Replacements in an antibody Fv modelled against a DUF4354 family protein

The target is a DUF4354 family protein from Entomomonas: MKKIIVSGLGLLLATSVYAASPYDTVMVRSSQGELSAVSVANKAFYVKSFNVELINIGPKPVDLSKVCFKAYDDKGKEFKVDTIDEVFTTGILKAQGHIKSFIEFASEDDAVYNTQIVKLATDCD

The starting Fv, numbered sequentially along each chain, is: VH: QVQLTESGPGLVAPSQSLSITCTVSGFFRFVYPDHWVRQPPGKGLEWLVVIWDGGTTRYNSALKSRLSISKDNSKSQVFLKMNSLQTDDTAMYYCARGKSLEYWGQGTTLTVSS VL: DIELTQSPATLSVTPGDSVSLSCRASQSVEQFFHWYQQKSHESPRLLIKYATKSVSGIPSRFSGSGSGTDFTLSINSVETEDFGMYFCQQDWGTEYTFGGGTKLEIK

The two are predicted to dock like this:
């Protein structure tokens, strides 16, 4: 983020800078969905679904292959994507465009059930 | 525990095609992209291609006309094909997994020789 | 295509020295930049992701800095197990590229 702050004599207005990267202009809206548990090879793990909308409020398209999604509980614990609509992983989010679909997160115990919000990140696994 | 294992033909004649398979073992519920990377003897690393879980691909444009990648999620396998092999395609071929290529196989050697 | 230029090509050091390896990109790659180690006859191993982020299982003597076009891998107090090749890599572009490598060798 670039910030231009002017101070001194006279009435110089501070101006906000634009975001440091195009990913700062993507708004994420999420709503909690279904809880489930699955068993594979005698191991159980727990899944929480979210409905997610991305809205690009910036002037440039955003390449979603460079981002990832993380879910968080109210204590800030991070959870990884289990299942995701591929539009969120390989698509181009046009300037002023939006994409809406599902993302599911998982954990080996039921801790993922406590997640409340989905955020976009660029430091991916 | 994640493990990637490449398997391929070892020795191939010029003008023939390469087929190599990466088998991913370990129990994962998390989606990752998969890559092929090669390394000619004594040289650096060259990225070839990536495939995402749903089948979307991106290629090294210099090699795109000769490469194809596919995957079979039910078998946890990723496949690389390369046509029209030449001697300078001789290299170690690695599969790797993750956006930051966190997991690597041990590689499989391809020698292209008449 | 985004070129990565690593320097020096070879770095000769004594165990216990602290060293820095440089990588320069032909255009900004922001933080979409990673460092790998490759010892003789081994696969590459991820050392640092997204320019500065630690990777589980990697000794804390490895650290990364930089953003945009100029990146540095630092090794504080080199150990004998650290000798080998080091590669930088970018994934900002639609095609990913590696640098040519720096060989870290015993003096």
């Amino acid at each position: 983020m670039k910030k231009i702050i002017v101070s001194g004599l006279g009435l110089l207005l501070a101006t906000s800078v634009y975001a440091a990267s195009p990913y700062d202009t993507v708004m994420v809206r999420s709503s909690q969905g279904e809880l489930s548990a699955v068993s594979v090879a005698n191991k159980a793990f727990y899944v929480k679904s979210f409905n997610v909308e991305l809205i690009n409020i910036g002037p440039k398209p955003v390449d979603l292959s460079k981002v990832c999604f993380k879910a968080y509980d109210d204590k800030g614990k991070e959870f990884k994507v289990d299942t995701i609509d591929e539009v969120f992983t390989t698509g181009i989010l046009k300037a002023q465009g939006h994409i809406k679909s599902f993302i599911e997160f998982a954990s080996e115990d039921d801790a993922v059930y406590n997640t409340q919000i989905v955020k976009l990140a660029t430091d991916c696994d | 525990q994640v493990q990637l294992t490449e398997s391929g033909p070892g020795l191939v004649a010029p003008s023939q095609s390469l087929s190599i398979t990466c088998t991913v073992s370990g129990f994962f519920r998390f989606v990752y992209p998969d890559h092929w990377v090669r390394q000619p003897p004594g040289k650096g690393l060259e990225w070839l291609v990536v495939i995402w879980d749903g089948g979307t691909t991106r290629y090294n444009s210099a090699l795109k006309s000769r490469l194809s990648i596919s995957k079979d999620n039910s078998k946890s396998q990723v496949f690389l094909k390369m046509n029209s092999l030449q001697t300078d395609d001789t290299a170690m071929y690695y599969c790797a997994r993750g956006k930051s290529l966190e997991y690597w196989g041990q590689g499989t050697t391809l020698t292209v020789s008449s | 295509d985004i070129e990565l230029t690593q320097s020096p090509a070879t770095l000769s050091v004594t165990p216990g020295d602290s060293v820095s390896l440089s990588c320069r990109a032909s255009q900004s790659v922001e933080q979409f930049f990673h460092w790998y180690q490759q010892k003789s006859h081994e696969s590459p191993r991820l050392l640092i992701k997204y320019a500065t982020k630690s990777v589980s299982g990697i000794p804390s003597r490895f650290s990364g800095s930089g953003s945009g076009t100029d990146f540095t891998l630092s090794i504080n107090s080199v150990e004998t197990e650290d000798f080998g090749m080091y590669f930088c890599q970018q994934d900002w572009g639609t095609e990913y590229t590696f640098g040519g490598g720096t060989k870290l060798e015993i003096k």

All structures and effects below are computational predictions, untested by experiment.

The first mutant carries VH R29K in CDR-H1, where the arginine rests against target F45 and forms a salt bridge with target D82. The replacement is expected to hurt, and the starting design remains the running best. Lysine keeps the salt bridge but leaves F45, and the backbone of VH G54 loses its hydrogen bond to target E86. Conserving the charge apparently does not make up for these losses.

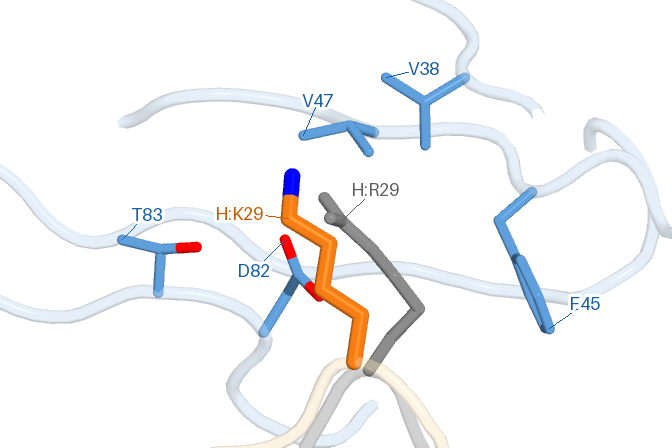
VH R29K near target F45 and D82, with the old side chain in gray, the new one in orange and target residues in blue. The close-ups each come from a single predicted structure, whose polar contacts are dashed; the text counts only contacts that most of the models share.

VH V31Y enlarges a CDR-H1 valine that only grazes target V81, D82 and I84. Little change is expected, and the replacement is not retained. The tyrosine forms a backbone hydrogen bond with target V81, lies against I84, and hydrogen bonds to E86 and T89. The contacts do not explain why these additions bring no gain.

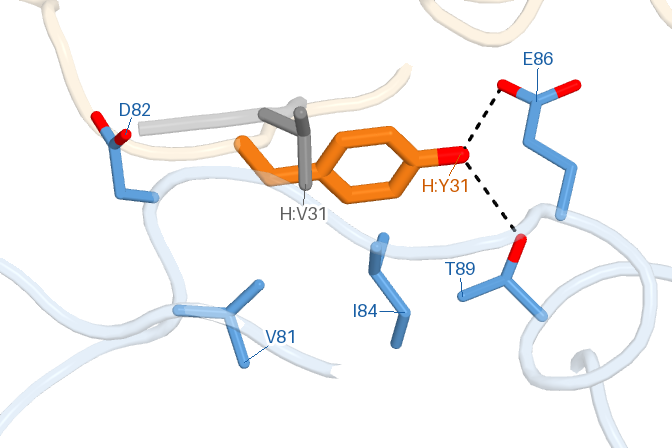
VH V31Y beside target V81, D82, I84, E86 and T89.

The next mutant combines VH F30Y, VH W52S and VL W92Y. VH F30 touches target K80, VH W52 covers target S65 and T90, and VL W92 contacts target Y23 and K66. The combination is expected to hurt greatly and is dropped. The Fv cannot be placed reliably, so new contacts are unknown. Removing the large ring at VH 52 is a plausible cause, though its effect is not isolated.

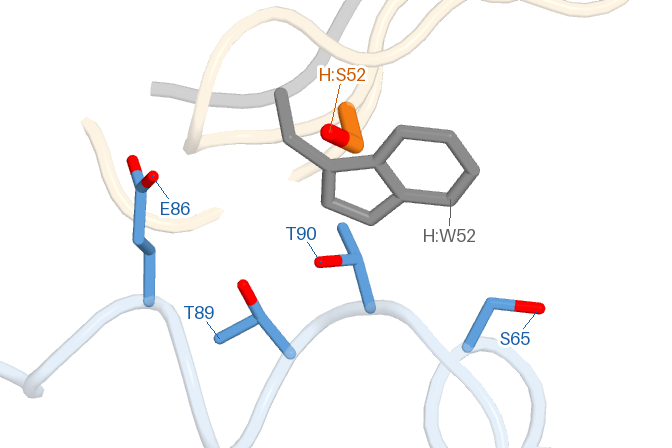
VH W52S with target S65, E86, T89 and T90.

VH V31Y and VL W92Y are then paired with VH D53P in CDR-H2. The valine and aspartate make only glancing contacts, the latter with target E86, while the tryptophan meets target Y23 and K66. This mutant is expected to help and becomes the running best. VH Y31 again engages target V81, I84, E86 and T89, and VH P53 remains peripheral. VL Y92 keeps the packing and backbone hydrogen bond with target K66 but gives up Y23. Elsewhere, VH W52 parts from target S65, and VH K99 loses its hydrogen bond to target V67. Proline may stiffen its loop in a shape that suits the tyrosine's contacts, but no single replacement can be credited.

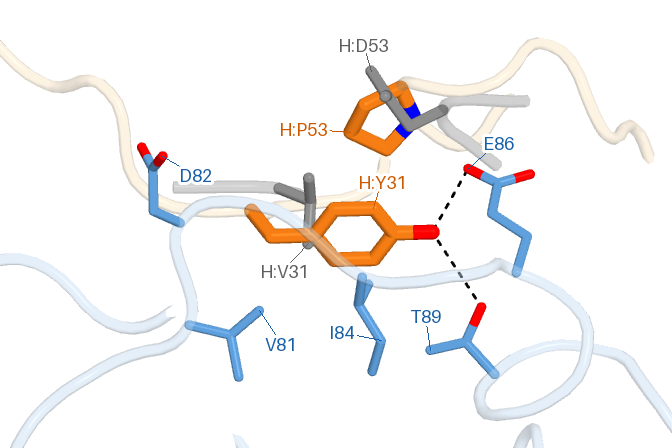
VH V31Y and VH D53P near target V81, I84, E86 and T89.

On this background, VH F27Y, VH R29H and VL Y50L are made together. VH F27 lies against target V40, K43 and F45, and VH R29 meets target F45 and D82. VL Y50, in CDR-L2, spans target T122 to C124 and hydrogen bonds to the C124 backbone. The set is expected to hurt severely, so the running best stands. VH Y27 retains only target F45, VL L50 retains only target D123, and VH H29 has no persistent partner. VL Y92 also stops packing against target K66, which now lies near the similarly charged VH R58. The lost D82 salt bridge and thinner packing probably both contribute.

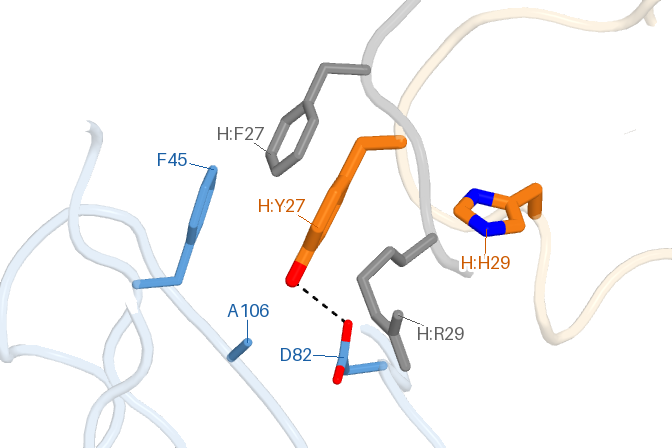
VH R29H and VH F27Y near target F45, D82 and A106, with the old binder superposed on the new pose.

VL E30D shortens a CDR-L1 glutamate that brushes target P22 and Y23. It is expected to hurt and is discarded. Aspartate makes no steady contact, while VH W52 regains target S65. Shorter reach may matter, but such faint contacts offer little explanation.

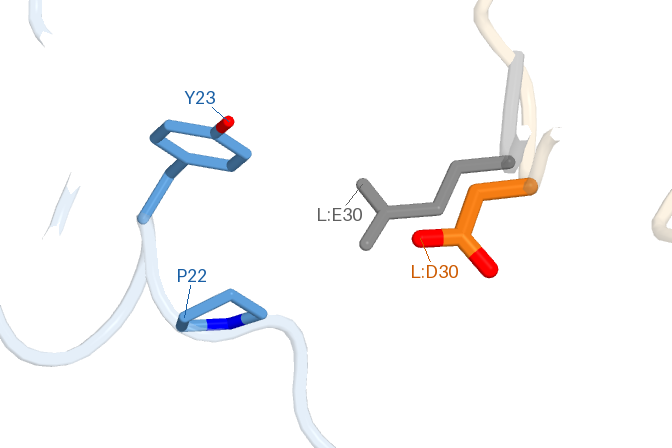
VL E30D beside target P22 and Y23.

Another mutant carries VH R58M, VL F32L and VL Y50K. VH R58 forms a salt bridge with target D63 and a hydrogen bond with S65. VL F32 sits against target Y23, K66 and T122, and VL Y50 covers target T122 to C124. Together these replacements are expected to hurt greatly, and none is kept. No dependable arrangement of the complex emerges, perhaps because a charge pair and aromatic packing are removed at once.

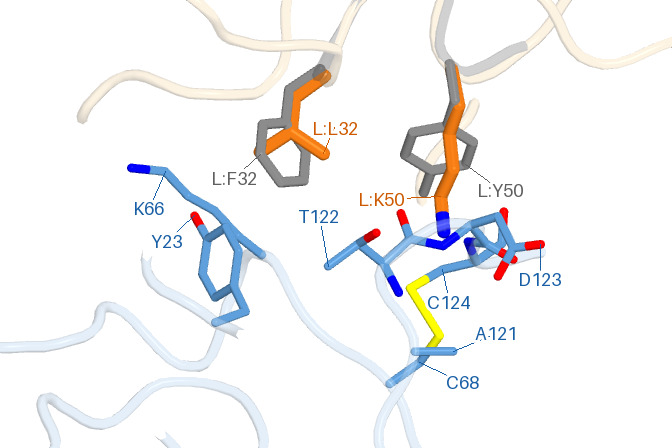
VL Y50K and VL F32L near target Y23, K66 and T122 to C124, with the mutant superposed on the earlier design's pose.

VH Y31M replaces the tyrosine that reaches across target V81, I84, E86 and T89. On its own, this is expected to hurt substantially, and the tyrosine stays. Methionine holds only target I84, while VH R29 loses target F45 and VH K99 loses target K66. A flexible side chain with no ring or hydroxyl seems poorly matched to a patch that is hydrophobic at one end and polar at the other.

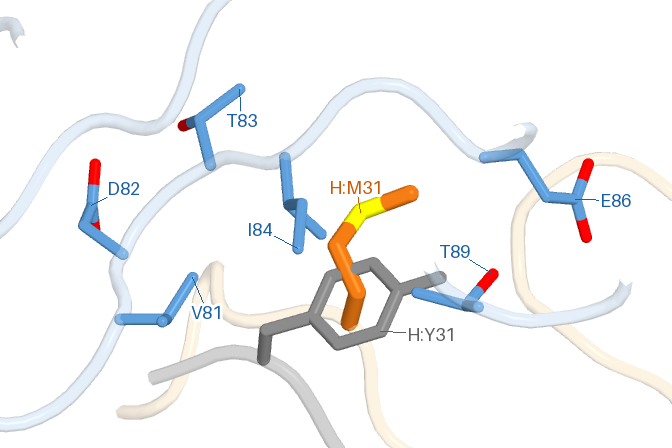
VH Y31M with target V81, I84, E86 and T89.

VH R29K next appears with VH P33R and VL Y50R. Beforehand, VH R29 contacts target F45 and D82, VH P33 in CDR-H1 has no steady partner, and VL Y50 lies along target T122 to C124. The combination is expected to help, and all three replacements enter the running best. VH K29 keeps both F45 and the D82 salt bridge, and VH R33 hydrogen bonds to the backbone of target S65. VL R50 hydrogen bonds to target T122 and rests against D123, although VH Y32 loses target D125. Added positive charge plausibly suits this acidic surface. VH R29K alone was unfavorable in the starting design, so it may simply be tolerated here.

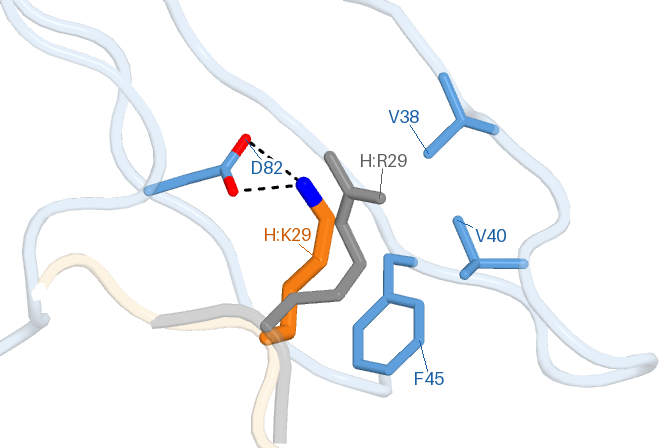
VH R29K beside target V38, V40, F45 and D82.

VH G55T, VH G98Y and VL E30T alter residues that lightly touch target E86, D125 and Y23, respectively. This mutant is expected to hurt badly and is set aside. Its position on the target is uncertain. The glycines, in CDR-H2 and CDR-H3, may allow backbone shapes or close approaches that larger residues cannot, and the VL replacement may also contribute.

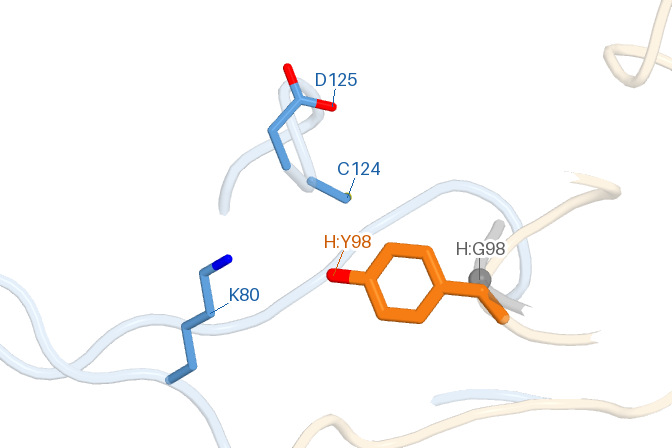
VH G98Y near target K80, C124 and D125.

VL T94D changes a CDR-L3 threonine with no lasting target contact. The expected effect is neutral, and threonine is retained. The aspartate comes near the like charge of target D63, but any repulsion appears too weak to matter.

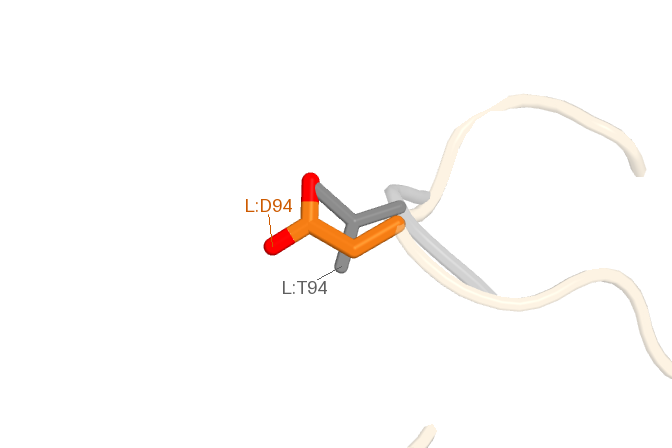
VL T94D, with no target residue close enough to be drawn.

The following mutant combines VH Y31N, VH R33G and VH G54L. The tyrosine contacts target V81, I84, E86 and T89, the arginine bonds to the backbone of target S65, and the glycine backbone bonds to target E86. These replacements are expected to hurt severely, leaving the running best unchanged. No reliable placement is found. Disturbing several hydrogen-bonding positions together is a likely reason, though their shares cannot be separated.

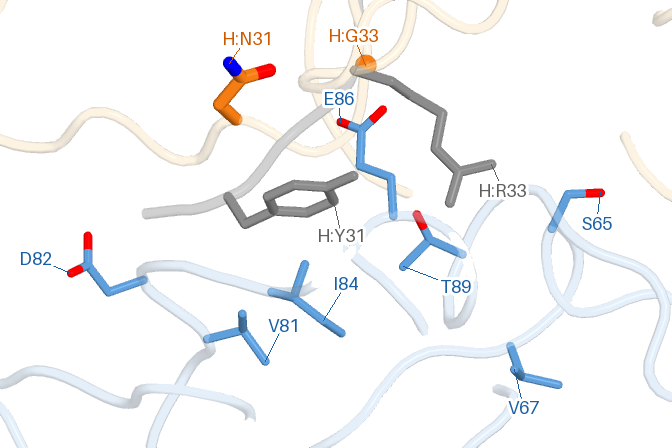
VH Y31N and VH R33G near target S65, V81, I84, E86 and T89, with the mutant superposed on the earlier design's pose.

VH E102K reverses the charge of a CDR-H3 glutamate lying close to target D125. The reversal is expected to help and joins the running best. Lysine forms no steady target contact, so the gain probably reflects relief of repulsion between the acidic side chains.

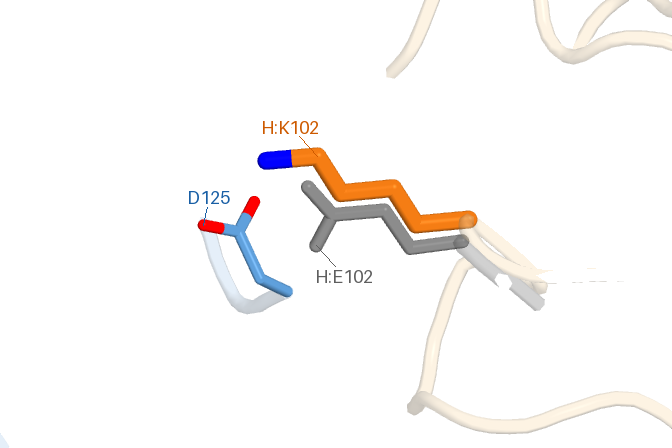
VH E102K and target D125.

VH Y31V restores the starting valine in place of the tyrosine that contacts target V81, I84, E86 and T89. The reversion is expected to hurt and is not adopted. Valine touches target D82 and I84 but makes none of the tyrosine's hydrogen bonds. VH F27 also loses its packing against target F45, as does VH K29 against target D82. Since valine and tyrosine fared alike in the starting design, the tyrosine's advantage seems to depend on the surrounding replacements.

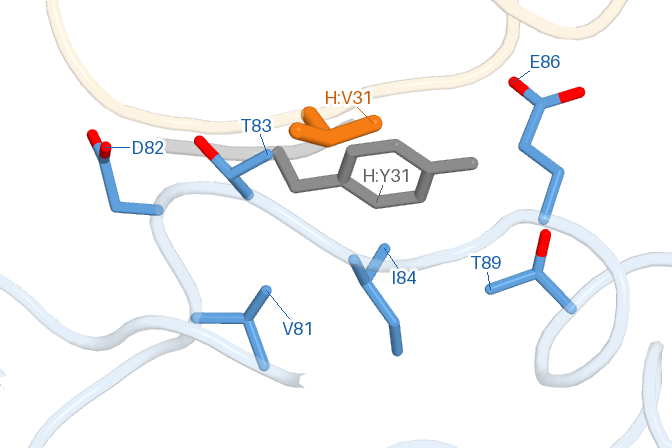
VH Y31V beside target V81, D82, I84, E86 and T89.

The best design overall carries VH R29K, V31Y, P33R, D53P and E102K with VL Y50R and W92Y. Together they are expected to help greatly relative to the start, and the interface is predicted with confidence. Its sequence is: VH: QVQLTESGPGLVAPSQSLSITCTVSGFFKFYYRDHWVRQPPGKGLEWLVVIWPGGTTRYNSALKSRLSISKDNSKSQVFLKMNSLQTDDTAMYYCARGKSLKYWGQGTTLTVSS VL: DIELTQSPATLSVTPGDSVSLSCRASQSVEQFFHWYQQKSHESPRLLIKRATKSVSGIPSRFSGSGSGTDFTLSINSVETEDFGMYFCQQDYGTEYTFGGGTKLEIK

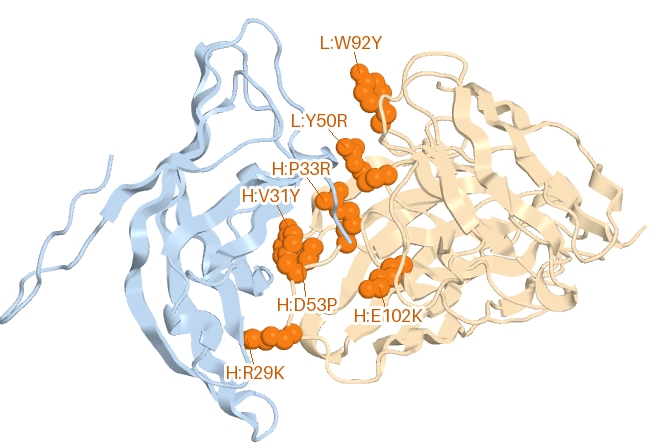
The final complex, with the target in pale blue, the binder in pale orange and side chains that differ from the start as orange spheres.

The predictions favor a binder that combines aromatic packing with positive charge facing the target's aspartates. At VH 31 they favor tyrosine, which covers target V81 and I84 and hydrogen bonds to E86 and T89. Basic side chains at VH 29, VH 58 and VL 49 pair with target D82, D63 and the D123 and D125 pair, respectively, and lysine is preferred to glutamate at VH 102. Arginines at VH 33 and VL 50 add hydrogen bonds to target S65 and T122, though they are supported only in combination. Aromatic residues at VH 27, 30 and 52 and VL 32 and 92 supply packing against target F45, K80, T90 and K66.

The predictions disfavor methionine or valine at VH 31 once the other replacements surround it, an acid at VH 102 near target D125, and aspartate in place of VL E30. Less directly, the combined mutants caution against removing the salt bridges, exchanging VH W52 or VL F32 for smaller nonaromatic residues, or enlarging the glycines at VH 54, 55 and 98.